# Reading a Nanobody Interface, One Edit at a Time

Target, DUF4431 domain-containing protein from Hyphomicrobium album: MWRRGVGLLCALVMAAAPCAAQDACYAAGEDGAIAEGRLIERDDAIILKLPKPICLKGCEDSDNVPASGEIHVYALDDGLQKTLRSLIGKDVHLRGSFMGAHTQHHKAPIVMQVQEADEI

Starting design, a nanobody numbered sequentially along its chain: QVQLQESGGGLVQPGGSLRLSCAASGRISSDSAMSWFRQAPGKEREFVAVAVGGGDYTFYADSVQGRFTVSRDDAKNTVYLQMNSLKPEDTAVYYCAITQSSDSGELEEYWGQGTQVTVSS

Predicted structure:
């Protein structure tokens, strides 16, 4: 018996095309994006500092960010948010989705909703 | 079409200071990112600093943080790099670059010709 259901369904989900990013930048709203850098704390926000800036492209004006070396990171899961805070000061590997900053609570031009976090 | 011209390079002693300028011509969007990169002989080009918009957001490579300051004069479409406490390892050709959105929403990238900075006794 071979597992075909979940993997094939993910391959068949082609609905994300309207906001797909250009080749040179990360795409806003796309799951599974990877970012690595050092976590720091600034103004009660958790910031990922990158070794070099990235760009972001998306459908909203706020999603078009030509360059940022800092990413405001957060997790919706309380356990993962506590994990992120415990990793402040360390080098980390994050997986999640990017968006552009669009509220006063966002403390960097690019924001990441984190889904997985590991110390490097 | 955007054209970039760097200036202000030269020879300086360790511990000295130098100010680079990069003047842009053509259409510059309000959200443009104006960046400095450098390339030493035999090495890959590396990021130095970026100023986004009117300079509200700035970001520096670790190797220059606290010594270099990037700023913009949007009335002149010019980005500056103030380099203080220069070290021999700062010796490189310094390039200006612009990344911005076109009217169609695509990101464009433009590069200058470079200016030589040499830090030597």
């Amino acid at each position: 018996m071979w597992r075909r259901g979940v993997g094939l369904l993910c391959a068949l989900v082609m609905a994300a095309a309207p906001c797909a990013a250009q080749d040179a930048c990360y795409a806003a709203g796309e799951d599974g994006a990877i970012a690595e850098g050092r976590l720091i704390e600034r103004d009660d926000a958790i910031i990922l500092k990158l070794p070099k800036p990235i760009c972001l492209k998306g459908c909203e004006d706020s999603d078009n960010v030509p360059a940022s070396g800092e990413i405001h990171v957060y997790a919706l899961d309380d356990g993962l948010q506590k994990t992120l805070r415990s990793l402040i000061g360390k080098d980390v590997h994050l997986r999640g989705s990017f968006m552009g900053a669009h509220t006063q609570h966002h403390k960097a031009p690019i924001v990441m909703q984190v889904q997985e976090a590991d110390e490097i | 079409q955007v054209q970039l011209q760097e200036s202000g390079g030269g020879l300086v002693q360790p511990g000295g200071s130098l100010r680079l300028s990069c003047a842009a011509s053509g259409r510059i969007s309000s959200d443009s990112a104006m960046s400095w990169f450098r390339q030493a002989p035999g090495k890959e080009r590396e990021f130095v600093a970026v100023a986004v918009g009117g300079g509200d957001y700035t970001f520096y490579a670790d190797s220059v943080q606290g010594r270099f300051t990037v700023s913009r004069d949007d009335a002149k479409n010019t980005v500056y790099l103030q380099m203080n406490s220069l070290k021999p390892e700062d010796t490189a050709v310094y390039y200006c670059a612009i990344t911005q959105s076109s009217d169609s929403g695509e990101l464009e990238e433009y590069w200058g010709q470079g200016t030589q900075v040499t830090v030597s006794s």

Every structure here is a computer model, and every outcome is a computed estimate of binding made from such models, not a measurement.

## 1. F59R

Position 59 of the binder lies in CDR2. The starting design is the current lead. What happens when the edit F59R swaps an aromatic ring for a long, positively charged side chain?

Prediction: the design ranks lower than the current lead, which stays as it is. In the lead, the binder's F59 lies against the target's K49, K52, P53, G69 and E70. The model finds no reliable placement for R59, so its new contacts are unknown. A likely reason for the loss is charge: arginine brings a positive group close to the target's lysines K49 and K52, and E70 nearby does not seem to make up for it.

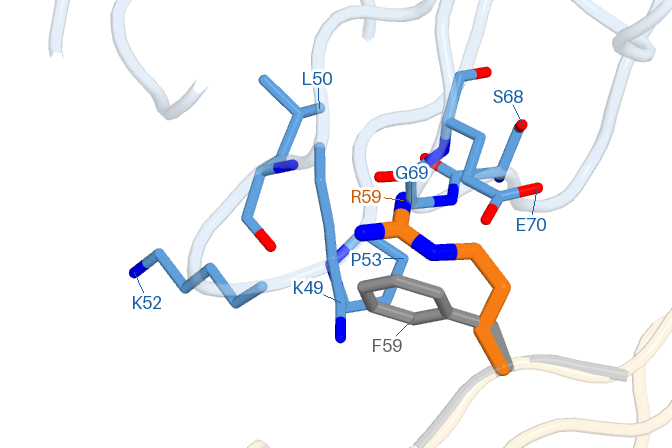
F59R, with the old side chain in gray, the new one in orange and target residues K49, L50, K52, P53, S68, G69 and E70 in blue, the variant being laid onto the earlier design's pose. Each close-up shows one of several predicted models, with close polar atoms joined by dashes; the description keeps to bonds found in a majority of the models.

## 2. Y57I

Position 57 is also in CDR2. Y57I replaces a ring that carries a hydroxyl with a smaller, purely greasy side chain. Does the design hold its place?

Prediction: it comes out behind the current lead, and the edit is dropped. The binder's Y57 rests on the target's S68, and its side chain hydrogen-bonds to the backbone of G69 and E70. No dependable pose emerges for I57. Isoleucine cannot form a side-chain hydrogen bond at all, which probably accounts for at least part of the loss.

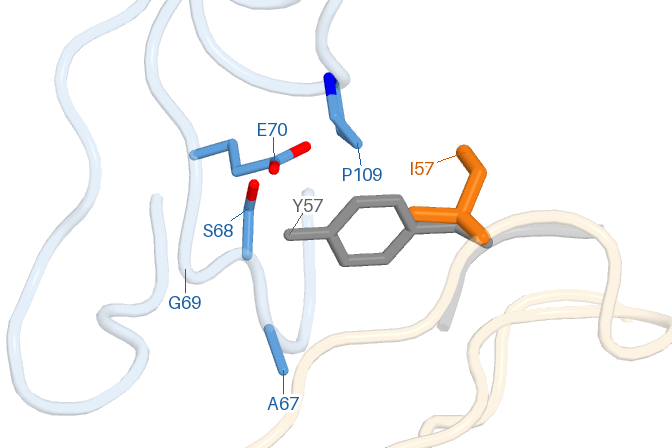
Y57I beside target residues A67, S68, G69, E70 and P109, with the variant laid onto the earlier design's pose.

## 3. Y57Q

Now the same tyrosine gives way to glutamine, which is polar and able to hydrogen-bond but has no ring. Is polarity enough at this position?

Prediction: the design scores below the current lead, so Y57 remains. What is at stake is the same as before: contact with the target's S68 and hydrogen bonds to the backbone of G69 and E70. The model cannot place Q57 with confidence. Since glutamine could in principle hydrogen-bond, the missing aromatic surface may be what hurts.

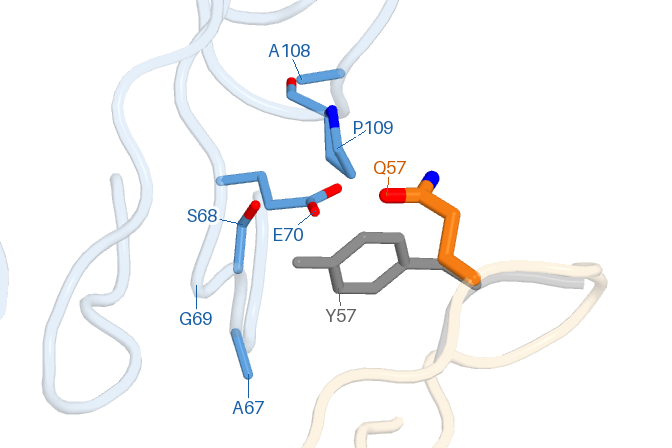
Y57Q beside target residues A67, S68, G69, E70, A108 and P109, with the variant laid onto the earlier design's pose.

## 4. Y57F

Phenylalanine is tyrosine without its hydroxyl. With the ring kept and only that group removed, how does Y57F fare?

Prediction: a plain loss against the current lead, which is unchanged. The binder's Y57 uses its side chain to hydrogen-bond to the backbone of the target's G69 and E70, as well as touching S68. F57 has no trusted pose, but one thing is certain from its chemistry: it cannot make those side-chain hydrogen bonds. The hydroxyl therefore seems to matter here, and the ring alone does not appear to suffice.

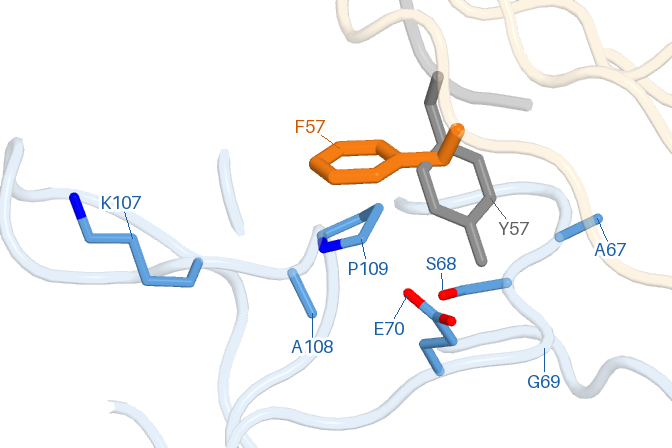
Y57F, old and new side chains, beside target residues A67, S68, G69, E70, K107, A108 and P109.

## 5. Y57N

Asparagine is shorter than glutamine but similarly polar. What does Y57N do to the ranking?

Prediction: the design ranks lower, and the current lead keeps its tyrosine. The binder's Y57 contacts the target's S68 and bonds to the backbone of G69 and E70, while N57 has no placement worth trusting. Asparagine is much smaller than tyrosine and has no ring, so it probably covers less of the target even if it finds a polar partner.

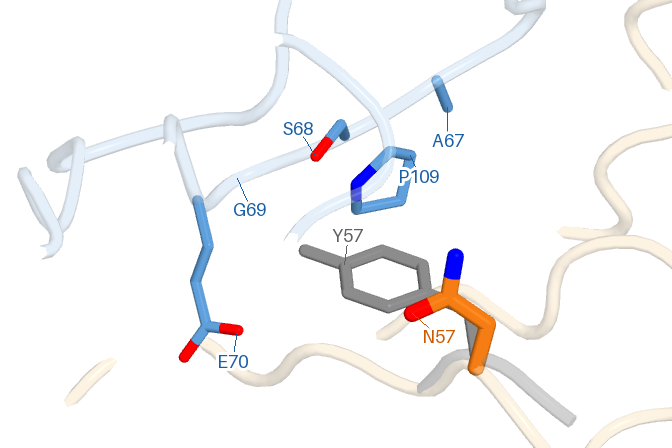
Y57N beside target residues A67, S68, G69, E70 and P109, with the variant laid onto the earlier design's pose.

## 6. A33H

Position 33 is in CDR1, and alanine there is tiny. What follows when A33H puts a larger, polar ring in its place?

Prediction: the design comes out behind, and A33 stays in the current lead. That alanine sits against the target's P66, a nonpolar proline. The model offers no firm pose for H33. Histidine's extra size and polarity may suit this small, greasy contact poorly, though without a reliable pose that remains a guess.

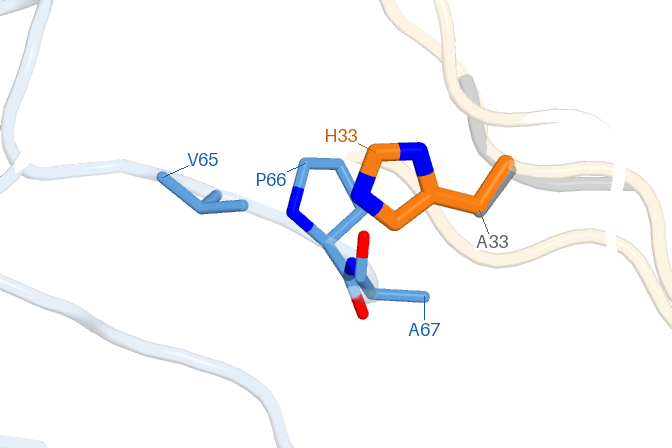
A33H beside target residues V65, P66 and A67, with the variant laid onto the earlier design's pose.

## 7. F59L

Back at position 59, F59L keeps a greasy side chain but gives up the aromatic ring. Is greasiness all this position needs?

Prediction: apparently not, as the design scores below the current lead and the edit is not kept. The binder's F59 spans the target's K49, K52, P53, G69 and E70. L59 has no confident placement, so there are no new contacts to compare. Leucine is smaller and lacks a flat ring, and so it may cover this patch less well.

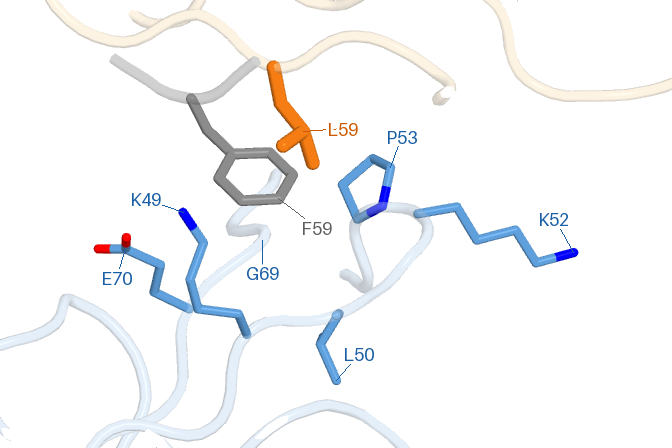
F59L, old and new side chains, beside target residues K49, L50, K52, P53, G69 and E70.

## 8. T99L

Position 99 is in CDR3. T99L exchanges a small, partly polar side chain for a larger, fully greasy one. Where does that leave the design?

Prediction: a large gain, and T99L is carried forward into the new current lead. The binder's T99 touched the target's P66, whereas L99 reaches C55 instead. Its neighbours shift as well: V52 now meets P66 and S101 hydrogen-bonds to K57, while L107 gives up its contact with C55. Leucine's larger nonpolar surface plausibly helps, but the contacts that changed around it may contribute just as much.

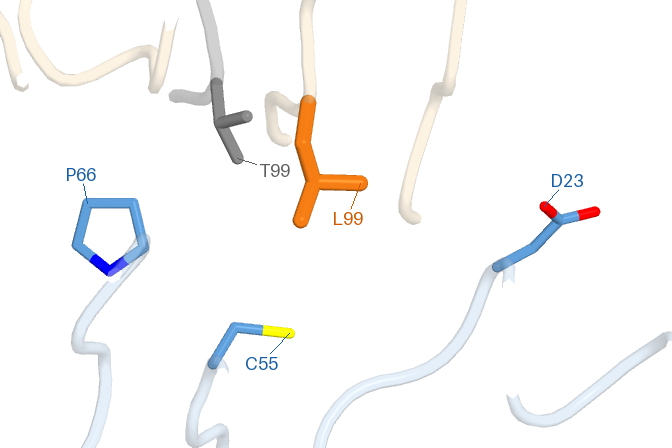
T99L, old and new side chains, beside target residues D23, C55 and P66.

## 9. F59A

With L99 now in the lead, F59A trims the CDR2 phenylalanine down to a single methyl group. How much does the design depend on that ring?

Prediction: heavily, for the design ranks far lower and the current lead stands. The binder's F59 still covers the target's K49, K52, P53, G69 and E70, and A59 has no trustworthy pose. Alanine is simply too small to cover so broad a patch, which probably explains the size of the loss.

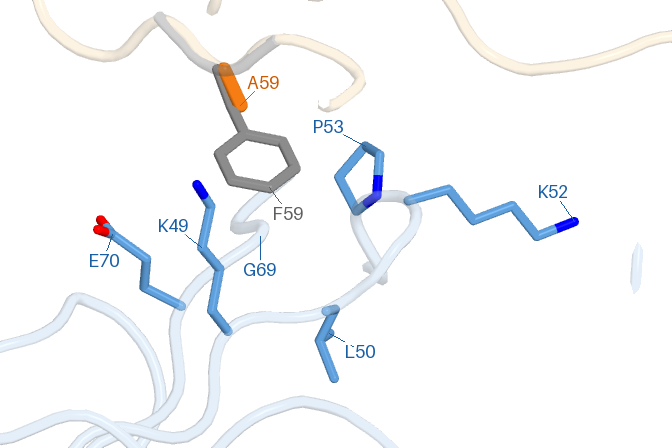
F59A beside target residues K49, L50, K52, P53, G69 and E70, with the variant laid onto the earlier design's pose.

## 10. Y57N

This edit has appeared before, but the lead now carries L99. Does Y57N fare differently in the new setting?

Prediction: it is a large loss this time, and the edit is again left out. In this lead, the binder's Y57 touches the target's S68 and P109 and hydrogen-bonds to the backbone of G69. N57 once more lacks a reliable pose. The likely reason is also unchanged: asparagine has neither the ring nor the reach of tyrosine.

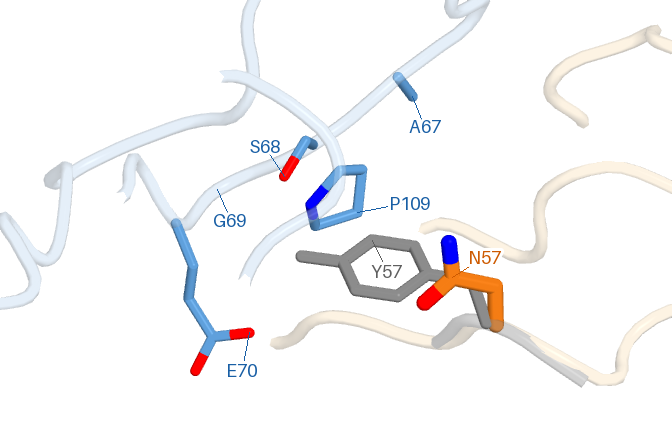
Y57N in the design carrying L99, beside target residues A67, S68, G69, E70 and P109, with the variant laid onto the earlier design's pose.

## 11. Y57S

Serine keeps a hydroxyl, like tyrosine, but on a very short side chain. Can Y57S stand in?

Prediction: the design comes out far behind the current lead, which keeps Y57. The contacts at risk are those with the target's S68 and P109, plus the hydrogen bond to the backbone of G69. S57 cannot be placed with confidence. A hydroxyl without the ring's size seems inadequate, the mirror image of Y57F.

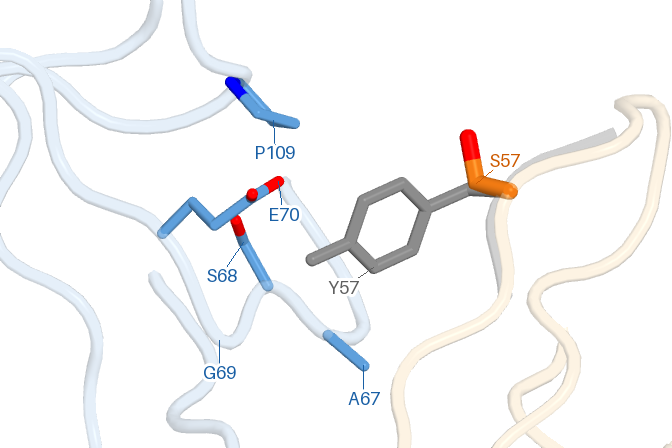
Y57S beside target residues A67, S68, G69, E70 and P109, with the variant laid onto the earlier design's pose.

## 12. S101F

Position 101 is in CDR3. S101F trades a small polar side chain for a large aromatic one. What is the net effect?

Prediction: the design ranks higher, a plain gain, and S101F joins T99L in the current lead. The binder's S101 had hydrogen-bonded to the target's K57. F101 loses that bond but lies across K57, N64, V65 and P66. Elsewhere, the backbone of L107 gains a hydrogen bond to Q22, while V52 lets go of P66 and A67. The broad ring probably covers more of this partly greasy patch than serine could.

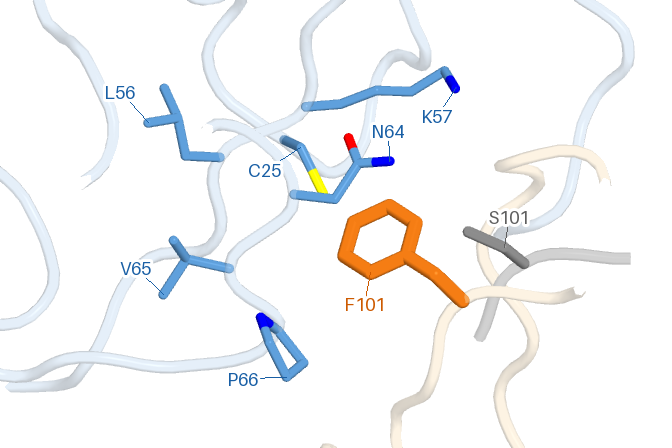
S101F, old and new side chains, beside target residues C25, L56, K57, N64, V65 and P66.

## 13. L99I

Leucine and isoleucine have the same atoms in a different arrangement. Does L99I move the design at all?

Prediction: hardly, since it scores about level with the current lead, and L99 is retained. The binder's L99 touches the target's C55, and I99 touches P66 instead. Both side chains are greasy and equal in size, so exchanging one nonpolar contact for another may well come out even.

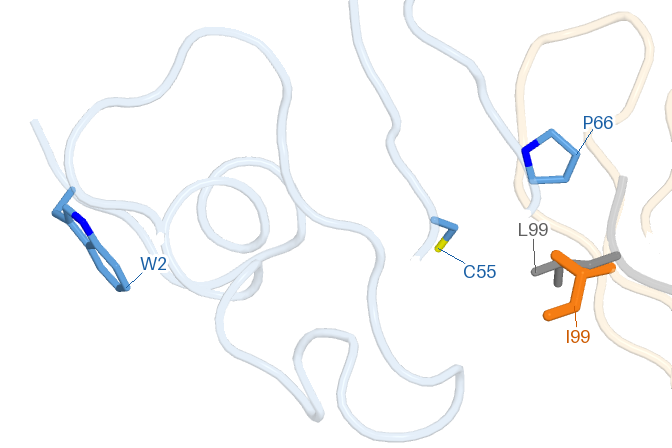
L99I, old and new side chains, beside target residues W2, C55 and P66.

## 14. F59I

Another greasy, ringless side chain is tried in CDR2. How does F59I compare?

Prediction: the design scores below the current lead, and F59 stays. This time the model does place the new residue. The binder's F59 touches the target's K49, K52, P53, G69 and E70, while I59 keeps P53 and G69, adds S68 and loses the others. The salt bridge from D62 to K49 and the backbone hydrogen bond from L107 to Q22 also vanish. Isoleucine's smaller, non-aromatic side chain probably covers the patch less fully.

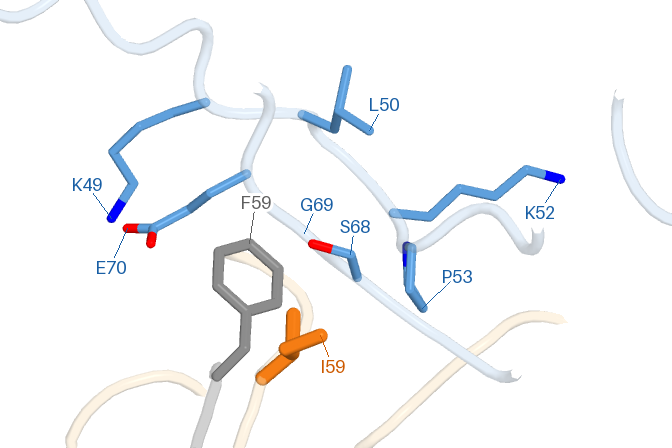
F59I, old and new side chains, beside target residues K49, L50, K52, P53, S68, G69 and E70.

## 15. L107W

Position 107 is in CDR3. L107W installs a much larger aromatic side chain. Does the extra surface pay off?

Prediction: there is no clear change, and the current lead keeps L107. The binder's leucine touches the target's C25, and its backbone hydrogen-bonds to Q22. W107 spreads over A24, C25, C55 and P66, but the bond to Q22 disappears and L99 loses C55. The added surface may simply be offset by those losses.

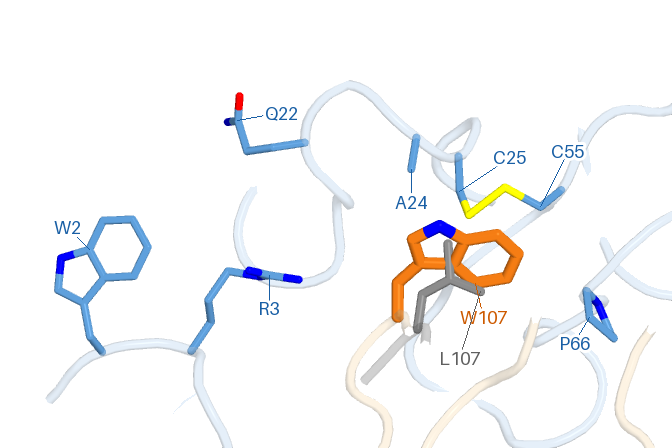
L107W, old and new side chains, beside target residues W2, R3, Q22, A24, C25, C55 and P66.

## 16. F101N

F101N replaces the CDR3 phenylalanine with a small polar side chain. Can a hydrogen bond take over from the ring?

Prediction: it does not seem so, because the design ranks far lower and F101 remains. The binder's F101 covers the target's K57, N64, V65 and P66. N101 keeps only K57, through a hydrogen bond. One polar link probably cannot replace the ring's broad contact, in keeping with serine's lower ranking here.

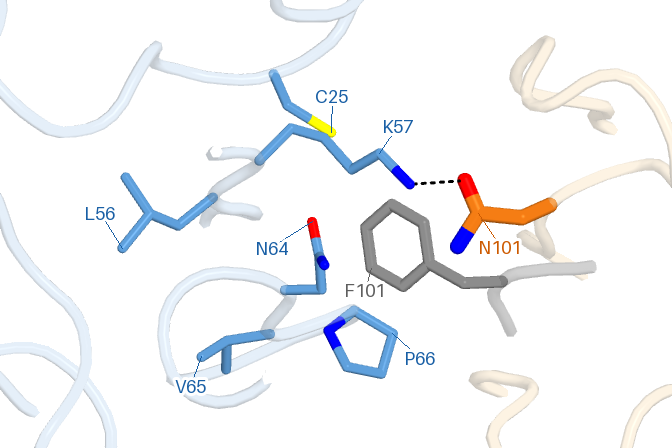
F101N, old and new side chains, beside target residues C25, L56, K57, N64, V65 and P66.

## 17. L107N

At position 107, L107N swaps a greasy side chain for a polar one. Is the leucine essential?

Prediction: not on this evidence, as the design comes out roughly even and the current lead is unchanged. L107's contact with the target's C25 and its backbone bond to Q22 give way to faint touches on Q22, A24, C25 and K57. Meanwhile V52 gains P66 and A67, and F101 gains C25. Those neighbouring contacts may make up the difference.

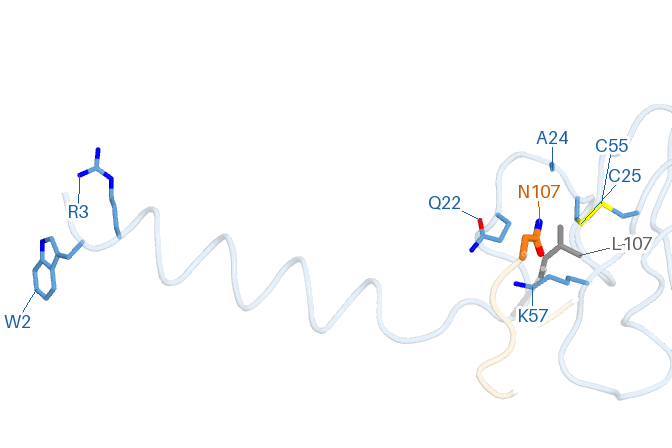
L107N, old and new side chains, beside target residues W2, R3, Q22, A24, C25, C55 and K57.

## The overall best

The best design is the starting nanobody with T99L + S101F, and it ranks far higher than the start in the prediction.

Final design: QVQLQESGGGLVQPGGSLRLSCAASGRISSDSAMSWFRQAPGKEREFVAVAVGGGDYTFYADSVQGRFTVSRDDAKNTVYLQMNSLKPEDTAVYYCAILQFSDSGELEEYWGQGTQVTVSS

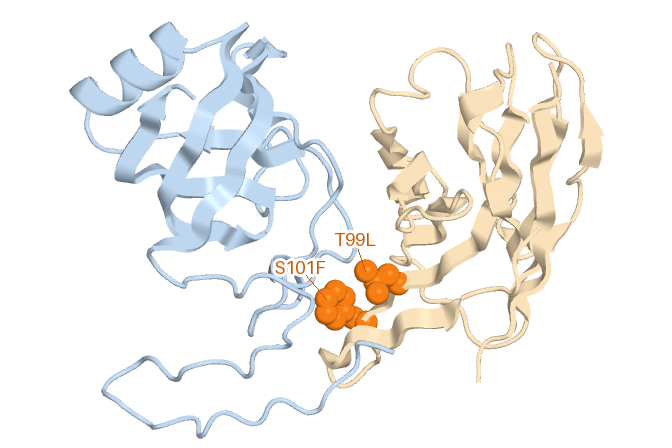
The whole final complex, with the target in pale blue, the binder in pale orange and the side chains that differ from the start as orange spheres.

## What this target wants from a binder

The predictions favor a large aromatic side chain at binder position 59, spread over the target's K49, K52, P53, G69 and E70. Leucine, isoleucine, alanine and arginine all fall behind there, so smaller greasy groups and added positive charge are best avoided.

At position 57 they favor tyrosine, with its ring and hydroxyl together. Phenylalanine, serine, asparagine, glutamine and isoleucine each lack at least one of these, and each ranks lower.

In CDR3, a greasy residue at 99 is favored over threonine, with leucine and isoleucine about equal. At 101, a broad aromatic ring over the target's K57, N64, V65 and P66 is favored over small polar groups, even ones that hydrogen-bond to K57. Position 107 looks tolerant: leucine, tryptophan and asparagine come out about level.

At position 33, the small alanine against P66 outranks histidine, the only alternative tried. F47, D62 and G105 also contact the target, through K52 and P53, a salt bridge to K49, and a backbone hydrogen bond to K57 respectively. None of them was varied, so keeping them is a cautious default rather than a tested lesson.